The target is the anti-sigma factor antagonist from Actinoplanes.

Target sequence: MHGFPERVILDVGVRECGEDAVLISVAGEVDGDNCAELRSRLTGHDARHVTLDLDALTFIGSAGVRELLYCREVVEQLGGTLMISRAHENVRQILTLCGLTELLASPQYDRN

Starting antibody Fv, numbered sequentially along each chain: VH: EVQLVESGGGLVQPGGSLRLSCAASGFTRSNYWMHWVRQAPGKGLEWVARIISSTGDTRYADSVKGRFTISADTSKNTAYLQMNSLRAEDTAVYYCARIGAGRGELGVGLAYWGQGTLVTVSS VL: DIQMTQSPSSLSASVGDRVTITCRASQDISKNLLNYLAWYQQKPGKAPKLLIYWADELQSGVPSRFSGSGSGTDFTLTISSLQPEDFATYYCQQFRSFPLTFGQGTKVEIK

Structure prediction before any mutation:
């Protein structure tokens, strides 16, 4: 087995939104090889209210879903919240199968 | 470096009261998420109470509800356990403990523990 | 309340042995992809030390000879090659629902 294709690109942006809230944008694909980077960015702040923008996320494997669930459980223990503002249909299906649809906002009227 | 230090233990008669303190250092404001866990001599671990100071949410074991009150003082980086109507079965080492959350940690296991303070309830 | 039962209550082992401790919950402590179980080590006169959380996530600074597994109601802590510093009492703990509850402990002694 030769060749080493370009590693799947994961790009995570973090924007502080006031004193106790962050917006975290996730782009690309999350799998077992890069989920540690996702964890680092999900925990790299002191805010208790986390909004995930997954509009540019094209794939998330079970390791990535576990990281989102870990994050939710931790922020709830801190008295905060985790929600997902945007996600494509394929990611929404994965989240639904994992029982996570309650994290999704209802954005019928919020299209940018 | 993170540190939790309990104090306020001692000998008390049944029906008496004590107030335990858990002083935290090396944490930010998130250090007000405290659990109390106790261990009777020669016995296992028993969860007692938890506070989330940011929301004021408290939870208690059934064995202590109505008798114990957990609280926090943000100005002193300290959590408290007020123990009233003490009984012999409350005799234990009392630990304060905190989940591993924040920079690089996504666990809800109790990652940080104090050294414990002994409470003895005896005539 | 969820009762946690460990087995065995005690065991004797030699340095280098593989040790397995089991923990059974009276109710399912899994939800979705999460297993709400932690393992602690406690030495006499010391506070407990977190080894494993989420059933299989190793706490920072814990040697890789420790591992956890299981789901639902049945969980296992494994020490792949017992070291002298591993002689201690081990506790499992569920954090699925309040009240949080611990197993009764498993004492691992030197043979």
């Amino acid at each position: 087995m030769h060749g080493f294709p370009e590693r799947v690109i994961l790009d995570v942006g973090v924007r502080e939104c006031g004193e106790d809230a962050v917006l975290i944008s996730v782009a690309g694909e999350v799998d077992g090889d890069n989920c540690a980077e996702l964890r680092s960015r999900l925990t790299g702040h002191d805010a208790r209210h986390v909004t995930l923008d997954l509009d540019a996320l094209t794939f998330i494997g079970s390791a990535g879903v576990r990281e989102l669930l870990y994050c939710r459980e931790v922020v709830e223990q801190l008295g905060g919240t985790l929600m997902i503002s945007r996600a494509h249909e394929n990611v929404r299906q994965i989240l639904t199968l994992c029982g996570l649809t309650e994290l999704l906002a209802s954005p019928q009227y919020d299209r940018n | 470096e993170v540190q939790l230090v309990e104090s306020g233990g001692g000998l008390v008669q049944p029906g008496g009261s004590l107030r335990l303190s858990c002083a935290a250092s090396g944490f930010t404001r998130s250090n007000y998420w405290m659990h109390w866990v106790r261990q009777a001599p020669g016995k296992g671990l028993e969860w007692v109470a938890r506070i989330i100071s940011s929301t004021g949410d408290t939870r208690y074991a059934d064995s202590v509800k109505g008798r114990f009150t957990i609280s926090a003082d943000t100005s002193k980086n300290t959590a408290y356990l007020q123990m009233n109507s003490l009984r012999a079965e409350d005799t234990a080492v009392y630990y304060c403990a905190r989940i591993g959350a924040g920079r690089g940690e996504l666990g809800v296991g109790l990652a940080y523990w104090g050294q414990g303070t002994l409470v003895t309830v005896s005539s | 309340d969820i009762q946690m039962t460990q087995s065995p209550s005690s065991l004797s082992a030699s340095v280098g042995d593989r040790v397995t401790i089991t923990c059974r919950a009276s109710q399912d402590i899994s939800k979705n992809l999460l297993n709400y179980l932690a393992w602690y080590q406690q030495k006499p006169g010391k506070a407990p030390k977190l080894l494993i959380y989420w059933a299989d996530e190793l706490q920072s600074g814990v040697p890789s000879r420790f591992s956890g597994s299981g789901s639902g109601t049945d969980f296992t802590l494994t020490i792949s090659s017992l070291q002298p510093e591993d002689f201690a009492t081990y506790y499992c703990q569920q954090f699925r629902s309040f009240p949080l509850t611990f197993g009764q402990g498993t004492k691992v002694e030197i043979k």

All structures and effects described here are computed predictions, and none has been checked by experiment.

The first variant, VH L106K, is computed to be unfavorable against the starting design, which remains the reference. This CDR-H3 leucine rests against the target's helical residues R39, T43, Y70, C71 and V74. With lysine, the model finds no reliable binding arrangement, probably because a charge is costly to bury in this largely nonpolar patch.

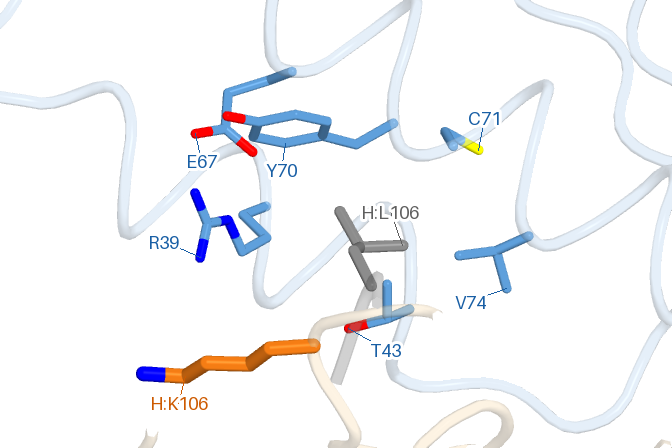
VH L106K beside target R39, T43, Y70, C71 and V74, with the old side chain gray, the new one orange and target residues blue. Each close-up shows one of several predicted models, with close polar atoms joined by dashes; a bond that most other predictions lack is treated as absent in the text.

VH L106E brings a large predicted loss. The same leucine contacts are at stake, and again the antibody cannot be placed with confidence. Since both charges fare badly, even with target R39 nearby to attract glutamate, the site appears to need a hydrophobic side chain.

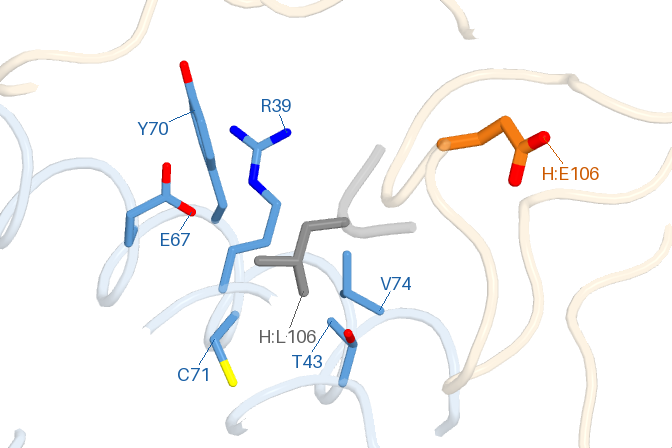
VH L106E, overlaid on the reference pose, near target R39, T43, Y70 and V74.

VH I52L+R103I is disfavored by the calculation. In CDR-H2, either residue at VH 52 only grazes target Q77 and L78. In CDR-H3, VH R103 has a salt bridge to target D46 and a backbone hydrogen bond to target T43, whereas isoleucine holds no lasting contact. The hydrogen bond from VH S54 to target R48 also disappears. These polar losses are a plausible cause, though the substitutions are not tested separately.

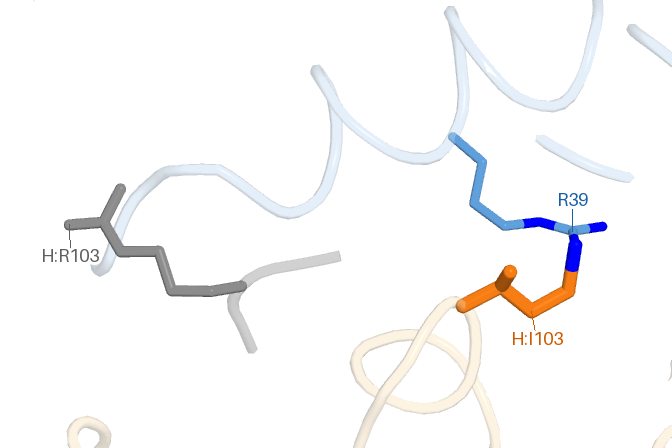
VH R103I near target R39, with the old binder overlaid on the new pose.

With VH V108L, predicted affinity increases, and this variant becomes the reference. The CDR-H3 valine lies against target E73, V74 and Q77, and leucine keeps the latter two. Its longer side chain may fit the helix surface better, but no new contact accounts for the gain.

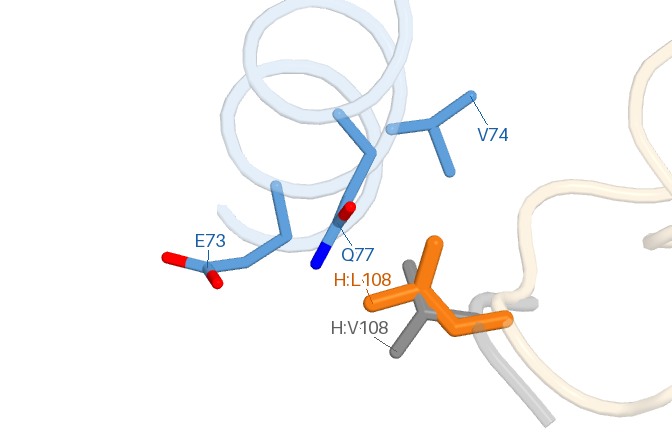
VH V108L beside target E73, V74 and Q77.

VH I52G is computed to be roughly neutral and is not kept. In the current reference, the isoleucine leans on target Q77 and L78, and glycine gives that up. This packing therefore seems to contribute little.

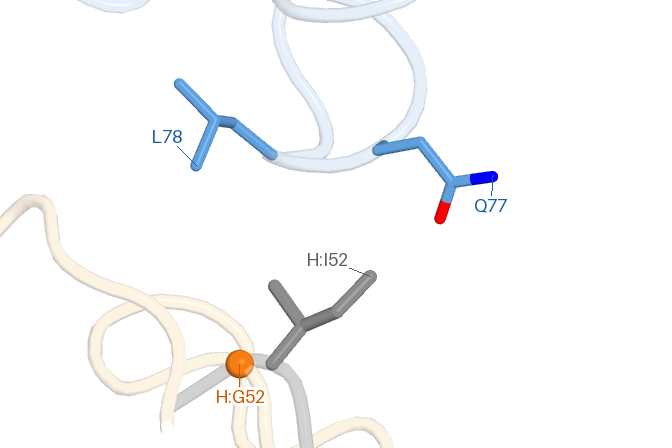
VH I52G beside target Q77 and L78.

VH L106V + VL W54D is expected to hurt badly. Valine shortens the CDR-H3 side chain lodged against the target helices, while aspartate puts a charge where the CDR-L2 tryptophan covers target Y70 and E73. No dependable pose emerges. Lost packing and repulsion from target E73 could both contribute.

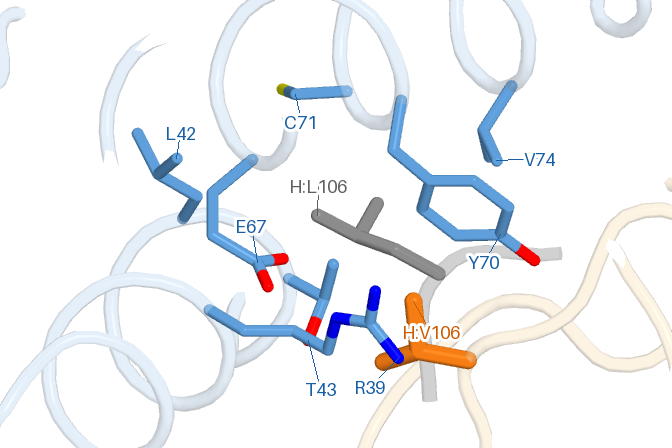
VH L106V among target R39, L42, T43, Y70, C71 and V74.

VH W33Y + VL L34I gives a predicted gain, and both substitutions enter the reference. In CDR-H1, tyrosine preserves the tryptophan's contact with target L78. In CDR-L1, isoleucine stays on target L69 and Y70 but leaves target E73, which VH L108 now reaches. VL E57 meanwhile loses its hydrogen bond to target Y70. Both substitutions conserve side-chain character, suggesting a better fit of shape, but neither can be credited alone.

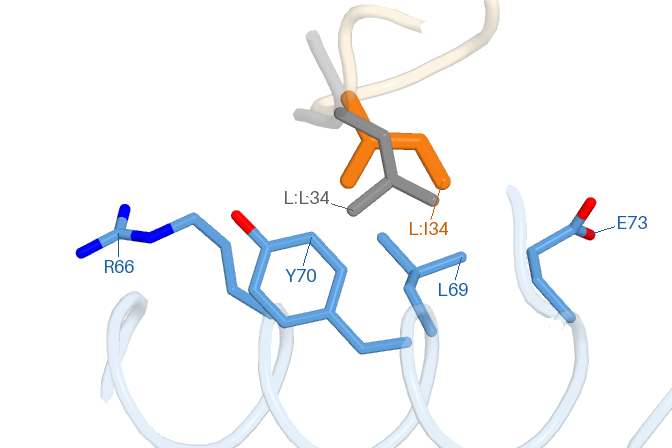
VL L34I beside target R66, L69, Y70 and E73.

VH R50N + VL L33V leaves predicted affinity about the same, so the reference stands. The shorter asparagine drops a CDR-H2 hydrogen bond to target Q77, and valine retains little of the CDR-L1 leucine's packing against target V65 and R66. A new salt bridge from VH R29 to target D46 may compensate, or the lost contacts may matter little.

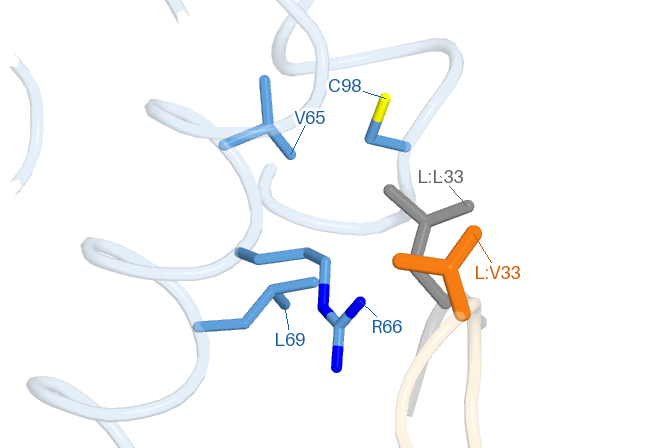
VL L33V near target V65, R66, L69 and C98.

VL S97N makes no appreciable difference in the calculation and is set aside. Neither side chain at this CDR-L3 position engages the target consistently. A hydrogen bond appears elsewhere, between VH T28 and target D46, without evident benefit.

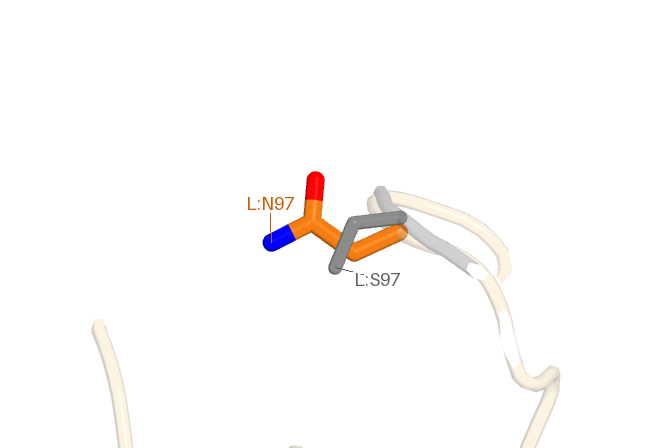
VL S97N, with no target residue close enough to draw.

VH S54D is expected neither to help nor to hurt, and serine stays. Its CDR-H2 hydrogen bond to target R48 becomes a salt bridge. Charged groups must shed water to pair, and that cost may cancel the added attraction here.

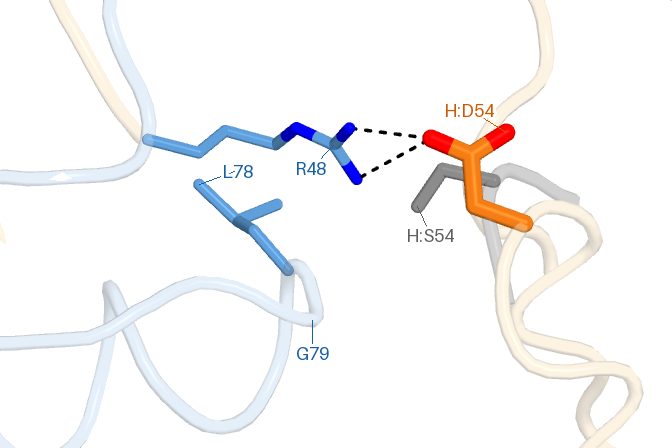
VH S54D beside target R48, L78 and G79.

VH G102R+G107V is favored by the calculation and becomes the reference. Direct contacts explain little: VH G102 skims target T43, its replacement has no stable partner, and VH 107 only brushes target V74 before and after. Elsewhere, VH I99 gains packing with target Q77, VH I52 with target L78, and VH T28 bonds to target D46, while some contacts go, including the backbone bond from VH R103 to target T43. Replacing flexible glycines may settle CDR-H3 into a useful shape, though either substitution could be responsible.

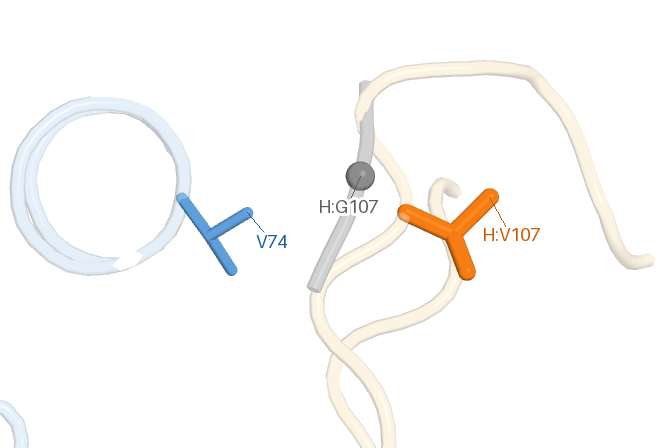
VH G107V beside target V74.

For VH R50K+E105Y, predicted affinity decreases sharply. Lysine loses the arginine's hydrogen bond to target Q77, while glutamate and tyrosine at VH 105 both make only glancing contact with target T43. The earlier variant containing VH R50N loses the same bond without a net penalty, so suspicion falls on the CDR-H3 tyrosine, although its contacts offer no explanation.

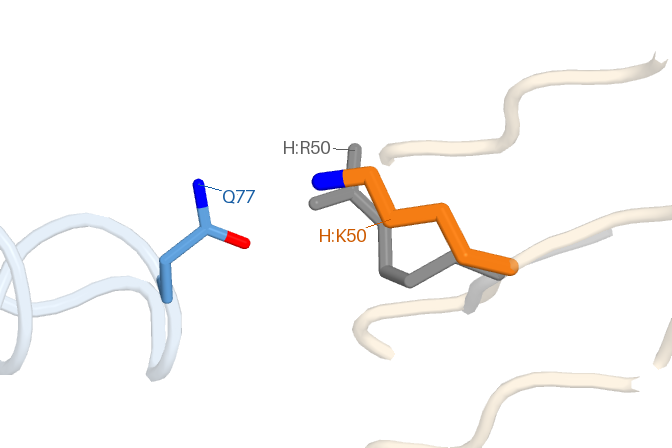
VH R50K beside target Q77.

VH S54Q+V107L is computed to be strongly unfavorable. Glutamine lies against target R48 without the serine's hydrogen bond, and leucine loses the valine's light touch on target V74. VH R103 also gives up its salt bridge to target D46, and VH I99 its packing with target Q77, which suggests a wider disturbance of CDR-H3.

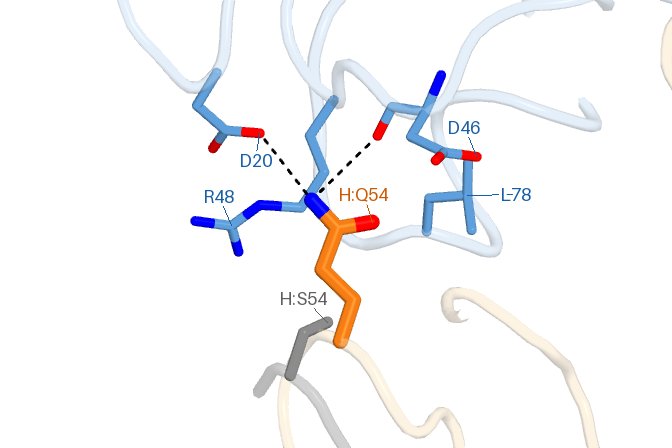
VH S54Q near target D20, D46, R48 and L78, with the old binder overlaid on the new pose.

The calculation strongly disfavors VH E105S+V107L. The original residues scarcely reach target T43 and V74, respectively, yet the variant has no trustworthy pose. VH V107L is shared with the preceding variant, and VH E105 is replaced in the one before it. Both positions may support the loop's shape, but neither is tested alone.

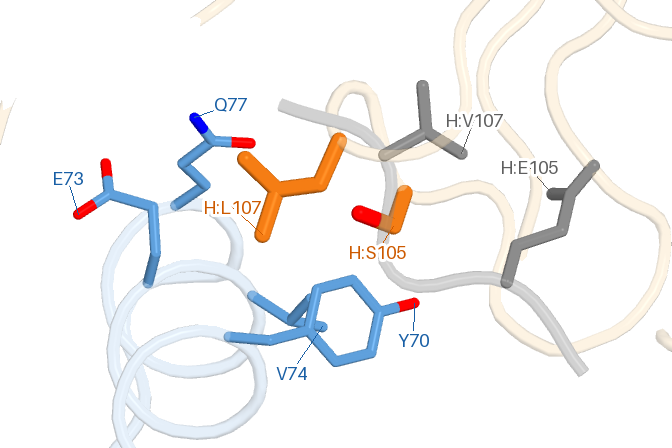
VH E105S+V107L near target Y70, E73, V74 and Q77.

A large predicted loss follows from VL L33Q+I34V. In the reference, VL L33 sits against target V65 and R66, and VL I34 against target L69 and Y70. The variant cannot be positioned reliably. Making one residue polar while shrinking its neighbor probably erodes the hydrophobic face that CDR-L1 presents to this helix.

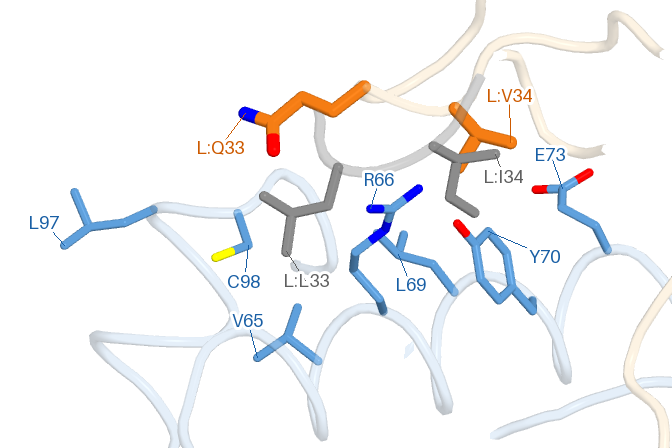
VL L33Q+I34V near target V65, R66, L69 and Y70.

VH T28A + VL F95S is expected to hurt greatly. Alanine lacks the hydroxyl of the CDR-H1 threonine, which bonds to target D46, and serine lacks the CDR-L3 ring that meets target Q77. The resulting pose is uncertain. Because the threonine's bond also appears in neutral variants, losing the ring seems the likelier cause.

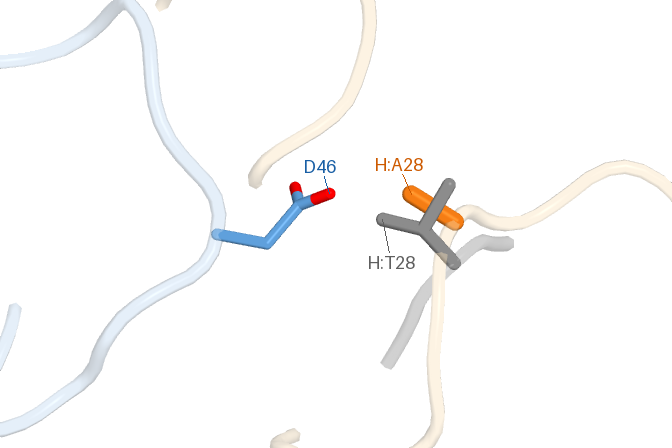
VH T28A, overlaid on the reference pose, near target D46.

With VL N32L, predicted affinity is essentially unchanged, and the substitution is not adopted. Leucine keeps the CDR-L1 asparagine's contact with target L100 and adds target L69. The extra packing may be too peripheral to matter.

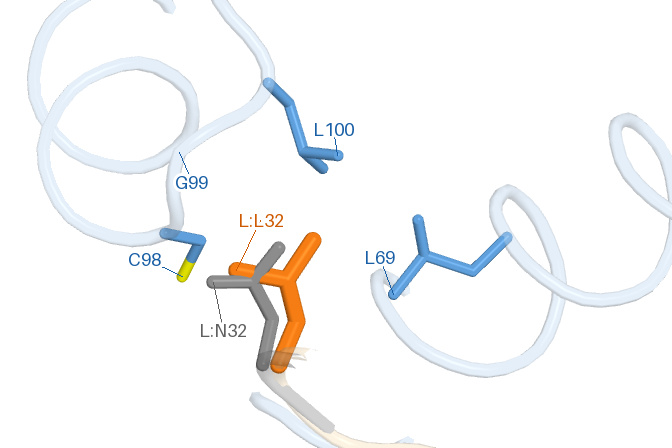
VL N32L beside target L69, C98, G99 and L100.

The best design overall carries VH W33Y+G102R+G107V+V108L and VL L34I, which together give a large predicted gain over the start and a confidently modelled interface.

Final design: VH: EVQLVESGGGLVQPGGSLRLSCAASGFTRSNYYMHWVRQAPGKGLEWVARIISSTGDTRYADSVKGRFTISADTSKNTAYLQMNSLRAEDTAVYYCARIGARRGELVLGLAYWGQGTLVTVSS VL: DIQMTQSPSSLSASVGDRVTITCRASQDISKNLINYLAWYQQKPGKAPKLLIYWADELQSGVPSRFSGSGSGTDFTLTISSLQPEDFATYYCQQFRSFPLTFGQGTKVEIK

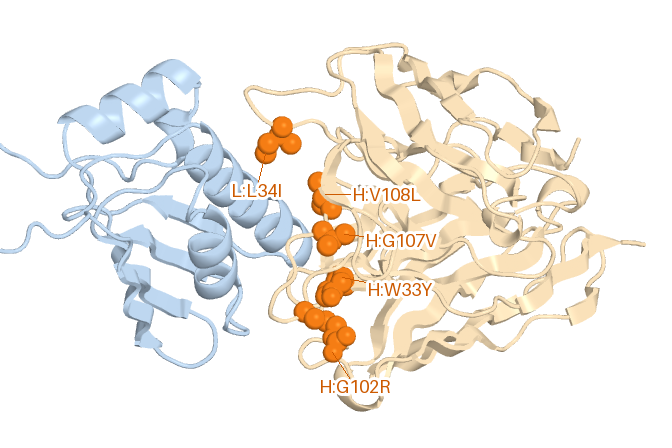
The final complex, with the target pale blue, the binder pale orange and side chains that differ from the start shown as orange spheres.

Against this target, the predictions favor hydrophobic coverage of the helical surface. The clearest requirement is leucine at VH 106, set against target R39, T43, Y70, C71 and V74. Nearby, leucine is preferred to valine at VH 108, which joins VH I99 and the ring of VL F95 around target Q77, while an aromatic residue at VH 33 meets target L78. The favored design also keeps aliphatic side chains at VL 33 and 34, along target V65, R66, L69 and Y70, and tryptophan at VL 54, over target Y70 and E73.

Polar partners surround this packing. VH R103 pairs with target D46 and appears worth preserving, and either serine or aspartate at VH 54 suits target R48. VL Y36 bonds to target E73 and VL E57 pairs with target R39, although neither is probed by substitution. Within CDR-H3, the predictions favor VH R102 and V107 together, with VH E105 retained, perhaps for loop shape.

The calculations argue against a charge at VH 106 and, on evidence from paired substitutions only, against leucine at VH 107, small polar replacements for the rings at VL 54 and 95, and a less hydrophobic pair at VL 33 and 34. Simply adding a contact, whether a salt bridge at VH 54 or more packing at VL 32, brings no predicted gain.